Interviewer: The target is a bacterial DUF5049 domain-containing protein, or possibly one domain of it. Its site spans helices, strands and loops, mixing hydrophobic and charged residues.

The target sequence is: MRVLIKNTDLAGKPLEGEGEVFTGKTSLEIVRAMKGAALFSDQVSFEDYIDMLLRNAKMLAGIDLMVKGDSPEEKADSLLAALIDHGLADVLEDDAPMRIPVPAVVWQGIDAVRLSGLTNMLDRPEVTRIARELDFSEAGGWIEAHPKEYAEGVFRGFVVEPDGGKS

The starting minibinder, 64 residues long, is: MSEREREREEFLEEMREEFKEKYRELVRRVLGREPSEEELERRWERAMKLYPMKLLFRGIRPRR

Modelled complex:
Amino acid sequence: MRVLIKNTDLAGKPLEGEGEVFTGKTSLEIVRAMKGAALFSDQVSFEDYIDMLLRNAKMLAGIDLMVKGDSPEEKADSLLAALIDHGLADVLEDDAPMRIPVPAVVWQGIDAVRLSGLTNMLDRPEVTRIARELDFSEAGGWIEAHPKEYAEGVFRGFVVEPDGGKS
Amino acid sequence: MSEREREREEFLEEMREEFKEKYRELVRRVLGREPSEEELERRWERAMKLYPMKLLFRGIRPRR
């Protein structure tokens, strides 16, 4: 299952860009992939991550995300349902093309360059330079080291995988 | 109005500091280096300009 988190401003209006795609076999794995893209994710519990999302949505955007359930699985189901209900997320079709997996810090840099509009994303040397200018040096290094995967990702899209530690 | 705006601004300031700390830790873990304070500030400013809603999903929690 793949879930798209839409790119919107704090008022919920669409911004340019594709948003972020997360992958997993269950709602729980999807939310764990979302948590894996969050900074400091290995030091924040699953429950604390959900609580942070709820508070952030309310304080920043005035959105009341209602999450129910006692188990992590139930809460993940409820969270994704709430995000979809508020138009913040979509479930991608199963037959959608495979995306290129990337670490969160690499994705942050690629997406920032794309949203900047400063270059054609196919101009890999310029994307690398701009990623570094925007202080996403990790993305710059990855793009330089993985030209084929980068090019495929621009064409097919990227996906943020669950924390690579697989624990 | 101004009370609500003040609360939101205080929340954003706390998010800014937590974002910078979390980014610092991520760079240490993934790349084994320290980002400069200037890198942290620029990254926060770009995040707020380019993808402000994504801050909801970055796992940033103000301590207050």

Designer: The binder has two helices followed by a loop. All the structures and binding changes we discuss are computed predictions, not observations. Each variant makes its swaps on the baseline, the best design so far.

Interviewer: Take L26M in the binder's first helix with Y51W in its second. L26 has no steady contact, and Y51 rests on target L115. Is this variant predicted to bind more tightly than the start?

Designer: No, predicted binding is essentially unchanged, so the start remains the baseline. M26 reaches target S116 and L134, W51 stays on L115, and binder K54 gains a salt bridge to target E20. The added contacts bring no clear benefit.

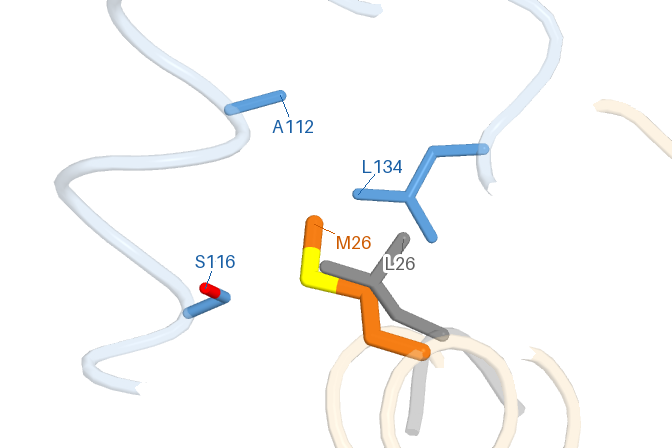
L26M near target A112, S116 and L134, with the old binder laid onto the new pose, the old side chain gray, the new orange and target residues blue. The close-ups each come from a single predicted structure, whose polar contacts are dashed; the text goes by what most predictions agree on, which may be fewer bonds.

Interviewer: In the binder's loop, R58 forms a salt bridge with target E20 and a backbone hydrogen bond with L39. Is the binder worse after R58Q?

Designer: No, it is predicted to bind better, and this becomes the baseline. Q58 lies against target L39 and hydrogen-bonds to its backbone. Binder K54 takes over the E20 salt bridge, and binder Y23 bonds to the backbone of target S116. A shorter, neutral, polar side chain may let the surrounding interface settle better.

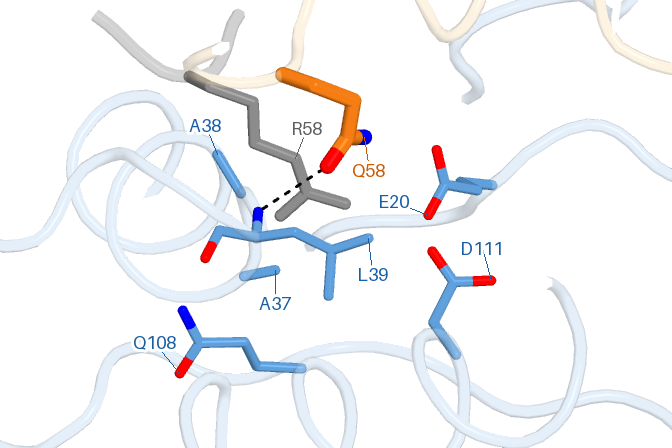
R58Q among target E20, A38, L39 and D111.

Interviewer: In the first helix, F11 covers target R55, N56, M59 and L60, while K22 touches target F40. Do F11L and K22L make the binder less effective?

Designer: Yes, less effective in the prediction, so both are dropped. L22 still meets F40, but L11 reaches only M59 and L60, and binder Y23 loses target S116. Giving up the broad aromatic ring may be the cost, though the swaps aren't separated.

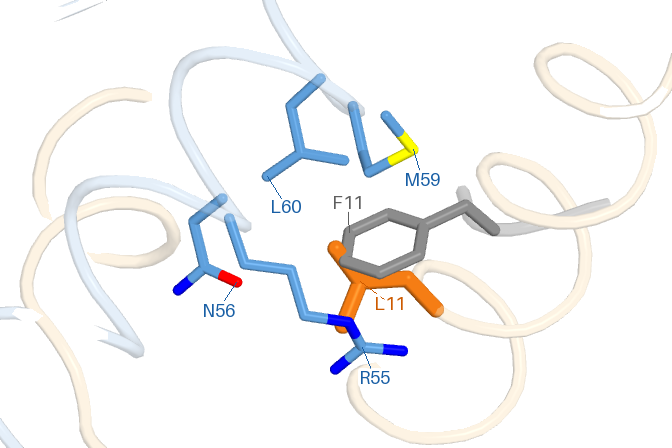
F11L beside target R55, N56, M59 and L60.

Interviewer: R8, in the first helix, hydrogen-bonds to the backbone of target L60, and loop residue R61 touches target M52. Does the variant with R8Y and R61W bind more tightly?

Designer: No, modelled binding is weaker, and the baseline stands. Y8 touches L60 without the hydrogen bond, W61 moves to target L115 and S116, and the pose shifts. The tryptophan may compete with binder Y23, which loses its hold on S116.

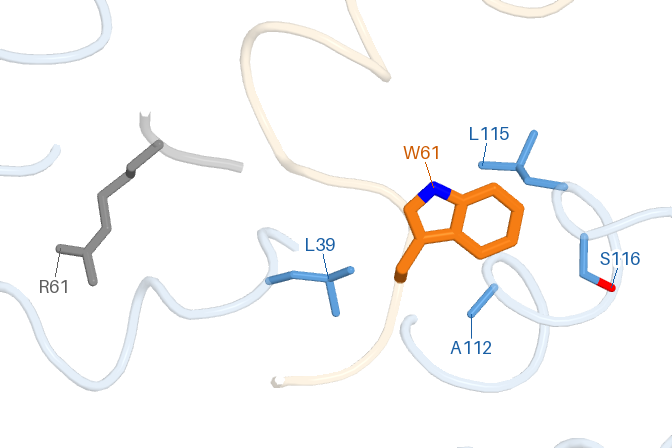
R61W near target L115 and S116, with the old binder laid onto the new pose.

Interviewer: In the second helix, Y51 now hydrogen-bonds to target R114 and touches L115, while M53 sits against target L10 and L88. Is the binder worse after Y51W and M53E?

Designer: Yes, it is expected to bind worse, so neither is kept. W51 retains both neighbours but loses the hydrogen bond, and E53 leaves the leucines for target N7. A charged carboxylate probably suits that greasy patch poorly, although either swap could contribute.

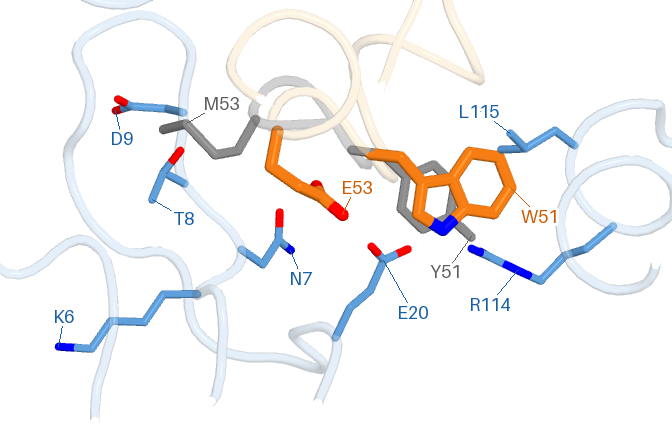
M53E and Y51W with target N7, T8, R114 and L115.

Interviewer: F11Y adds a hydroxyl to the ring lying over target R55, N56, M59 and L60. Does it make the binder less effective?

Designer: No, it is predicted to be equally effective, and F11 stays. Tyrosine preserves the packing and adds a hydrogen bond to N56. That bond may only repay the cost of taking the hydroxyl out of water.

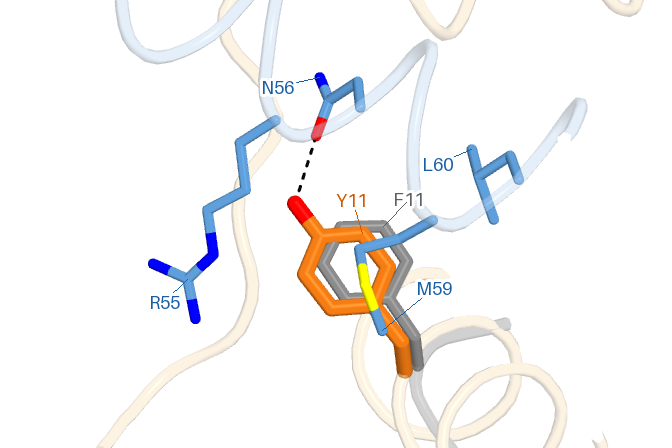
F11Y against target R55, N56, M59 and L60.

Interviewer: Binder loop residue L56 nestles against target N56, A57 and L60. Does the L56I variant bind more tightly?

Designer: No, computed binding is essentially unchanged, so leucine remains. I56 keeps those neighbours, adds target L53 and makes a backbone hydrogen bond to N56. The two hydrophobic isomers seem to fill this space comparably.

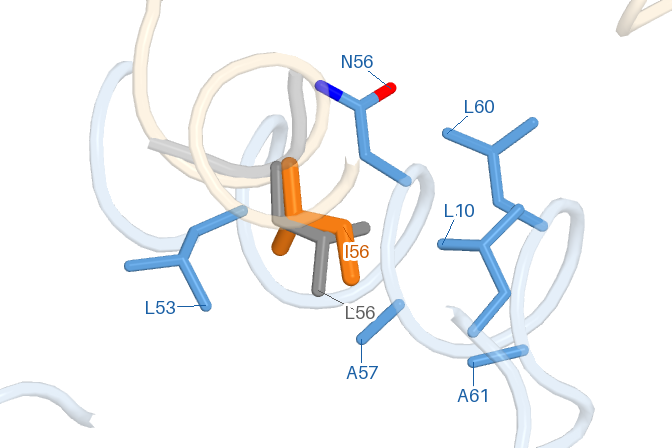
L56I among target L53, N56, A57 and L60.

Interviewer: Further along the loop, Q58 bonds to the backbone of target L39, and G59 grazes target F40, S41 and M52. Is the binder worse after Q58M and G59M?

Designer: Yes, it is predicted to bind worse, and both are discarded. M58 reaches target F22, A37 and W107 and bonds to L39 through its backbone, while M59 makes little contact. Binder Y23 again loses target S116. Removing the glutamine amide or glycine's flexibility may outweigh the new packing.

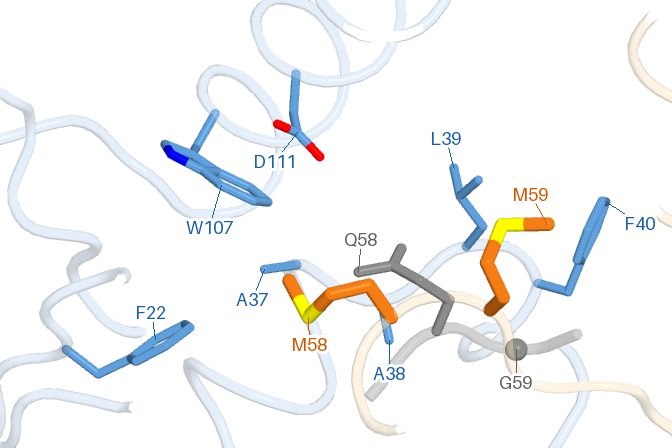
Q58M and G59M near target F22, A37, L39 and W107.

Interviewer: In the current baseline, L26 touches target S116 and L134. Does L26M alone make the binder less effective?

Designer: No, it is modelled as more effective and becomes the baseline. M26 keeps both contacts and extends to target F40, while binder F19 gains target L115. Methionine's long, flexible chain probably spans this patch better. Its earlier neutral result came with Y51W and before R58Q, so context seems to matter.

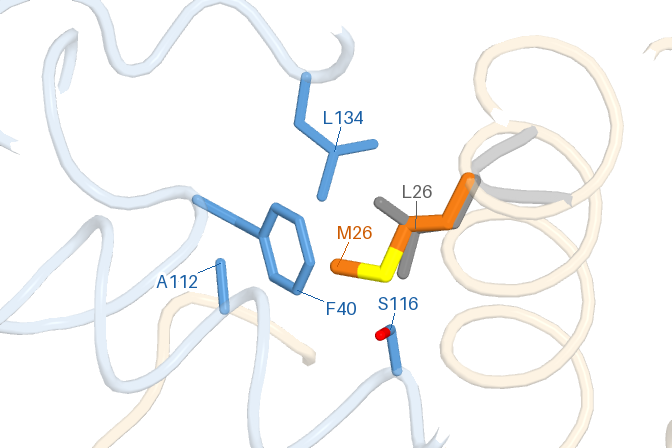
L26M with target F40, A112, S116 and L134.

Interviewer: R29, in the first helix, bonds to the backbone of target E133, touches L134 and forms a salt bridge with D135. M48, in the second, only brushes target L10. Do R29Y and M48L tighten binding?

Designer: No, predicted binding is weaker, so the baseline holds. Y29 leans on E133 and L134 without either polar interaction, and L48 has no steady partner. The lost charge pair is a plausible cause, though it isn't isolated.

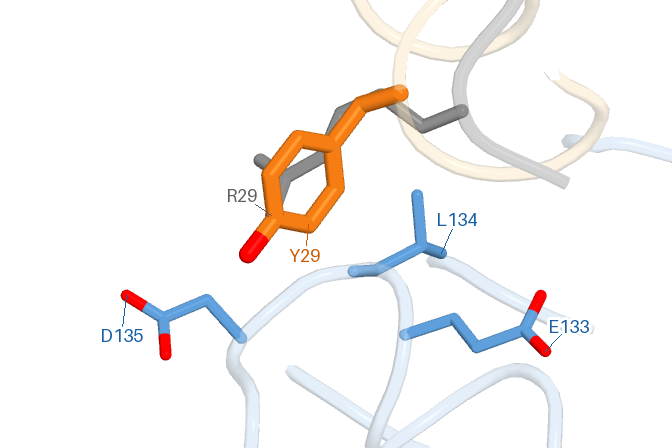
R29Y beside target E133, L134 and D135.

Interviewer: P52, in the second helix, sits against target loop residues D9, L10 and L15. Is the binder worse after P52W?

Designer: Yes, it is predicted to bind far worse, and the swap is dropped. W52 keeps D9 and L10 but trades L15 for target L60, and binder M53 loses L10. The bulky indole probably disturbs the fit against this loop.

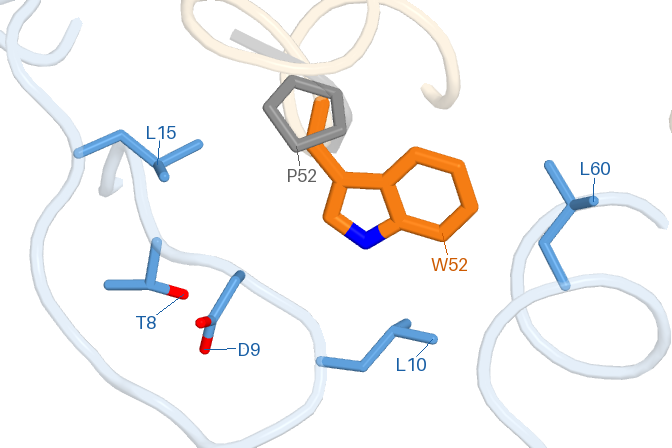
P52W among target D9, L10, L15 and L60.

Interviewer: M26 spans target F40, S116 and L134, and binder loop residue I60 also touches F40. Do M26F and I60L make the binder less effective?

Designer: Yes, less effective as computed, so neither carries forward. The new leucine still meets F40, but F26 holds only S116 and L134. A rigid ring may be unable to follow methionine's path, though the loop swap could share the blame.

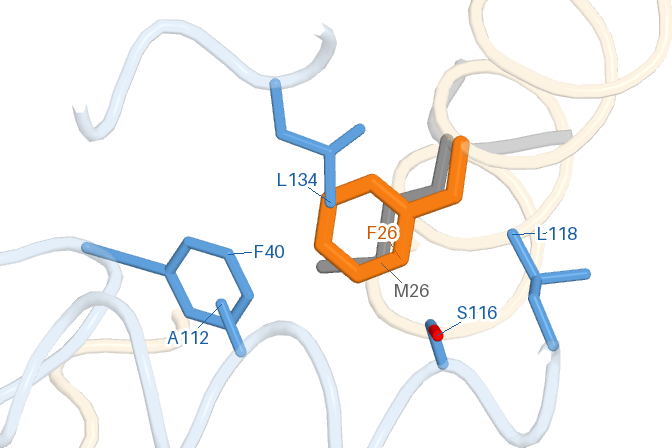
M26F near target F40, S116 and L134.

Interviewer: K22A shortens the first-helix lysine that lies on target F40. Does this variant bind more tightly?

Designer: No, binding is expected to be weaker, and K22 stays. Alanine scarcely reaches F40, and binder M26 loses that ring too. The lysine's hydrocarbon stretch probably supplies useful packing.

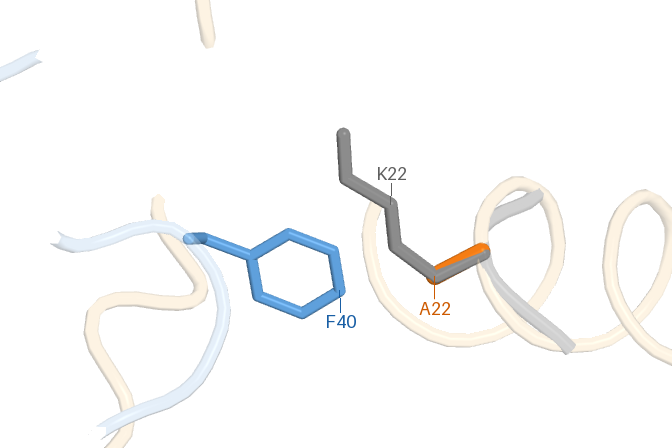
K22A beside target F40.

Interviewer: K54, in the second helix, forms salt bridges with target E20 and D111, close to the positively charged target R114. Is the binder worse after K54N?

Designer: Yes, it binds worse in the prediction, so lysine is retained. N54 hydrogen-bonds to D111, but both salt bridges vanish. Attraction to the acids apparently outweighs any repulsion from R114.

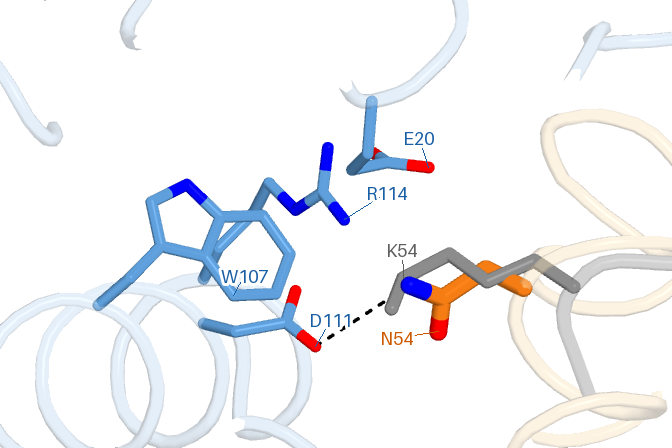
K54N with target E20, D111 and R114.

Interviewer: Back at K22 and its contact with target F40, does K22V make the binder less effective?

Designer: No, it is modelled as equally effective, leaving the baseline unchanged. Valine keeps the F40 contact, although binder M26 loses it. Set beside alanine, this suggests that position 22 needs some nonpolar bulk more than it needs charge.

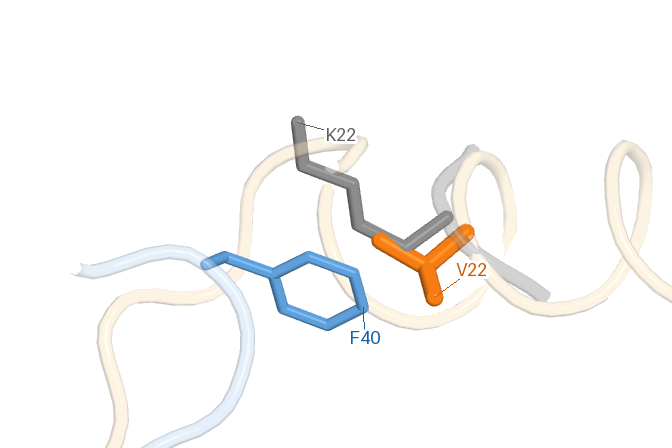
K22V beside target F40.

Interviewer: F19, within the first helix, rests on target L115. Does the F19P variant bind more tightly?

Designer: No, computed binding is weaker, and F19 remains. P19 has no steady contact, the pose shifts, and binder K22 and M26 both leave target F40. Proline lacks the backbone hydrogen that a helix relies on, so it may distort this one as well as removing the ring.

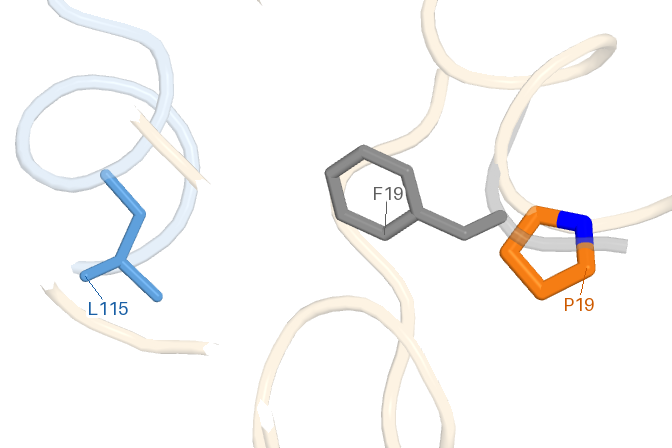
F19P near target L115.

Interviewer: In the binder's loop, I60 touches target F40 and R61 touches target M52. Is the binder worse after I60L and R61P?

Designer: No, it is predicted to bind about the same, and the baseline stays. The leucine keeps F40 and makes a backbone hydrogen bond to target N56, while P61 trades M52 for a backbone bond to target R55. Gains and losses may cancel, and loops often accommodate proline more easily than helices do.

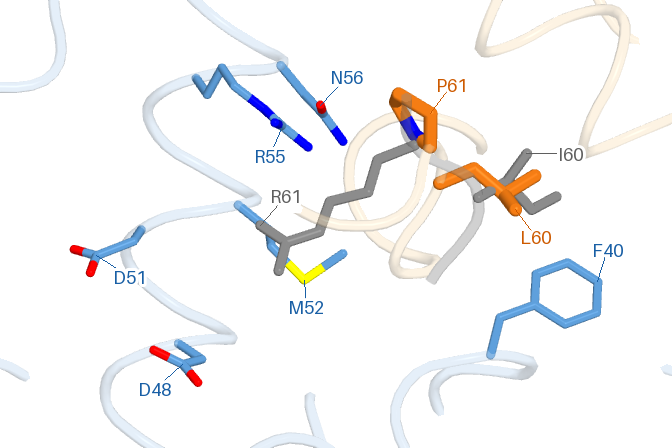
I60L and R61P with target F40, M52, R55 and N56.

Interviewer: In the second helix, Y51 rests on target L115, and P52 on target D9, L10 and L15. Do Y51W and P52A make the binder less effective?

Designer: No, it is predicted to be more effective, and this becomes the baseline. The pose shifts, W51 spans target F40 and L115, and A52 only skims target T8 and L10. Binder R43 gains target G117 and L118. Earlier variants containing Y51W bring no gain, so alanine may free the tryptophan to settle, but neither swap can take sole credit.

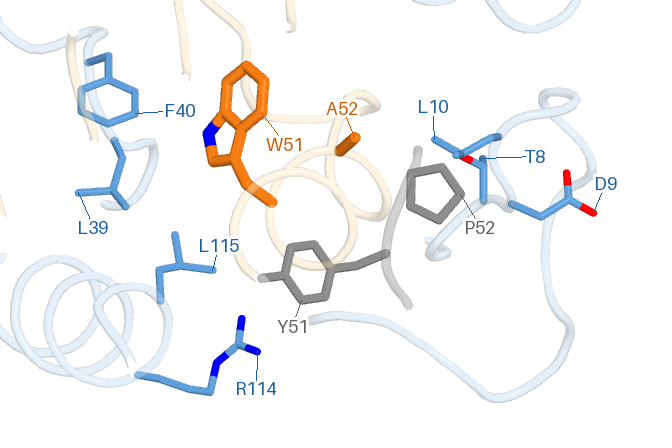
P52A and Y51W with target T8, L10, F40 and L115.

Interviewer: Which design is best overall?

Designer: The one carrying L26M, Y51W, P52A and R58Q. It is predicted to bind far better than the start, with a confidently modelled interface.

Its sequence is: MSEREREREEFLEEMREEFKEKYREMVRRVLGREPSEEELERRWERAMKLWAMKLLFQGIRPRR

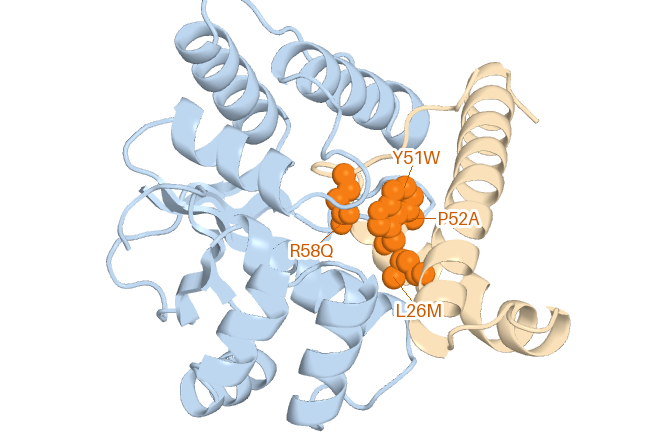
The whole final complex, with the target pale blue, the binder pale orange and side chains that differ from the start as orange spheres.

Interviewer: What does this target want from a binder?

Designer: The predictions favor nonpolar packing around target F40, L115 and L134. On the binder, that means flexible methionine at 26, more bulk than alanine at 22, phenylalanine at 19, and tryptophan at 51 paired with alanine at 52. An aromatic ring at 11 suits the target helix around R55 and M59. Binder F57, never swapped, sits among target I5, F22, M34 and W107.

They also favor well-placed polar groups: binder K54 facing target E20, binder R29 facing target D135, and neutral glutamine at 58. They disfavor a bulky ring at 52, proline at 19 and loss of the charge at 54. Less certainly, since these come in paired swaps, they disfavor an acid at 53, methionines at 58 and 59, and aromatic rings at 8, 26, 29 and 61.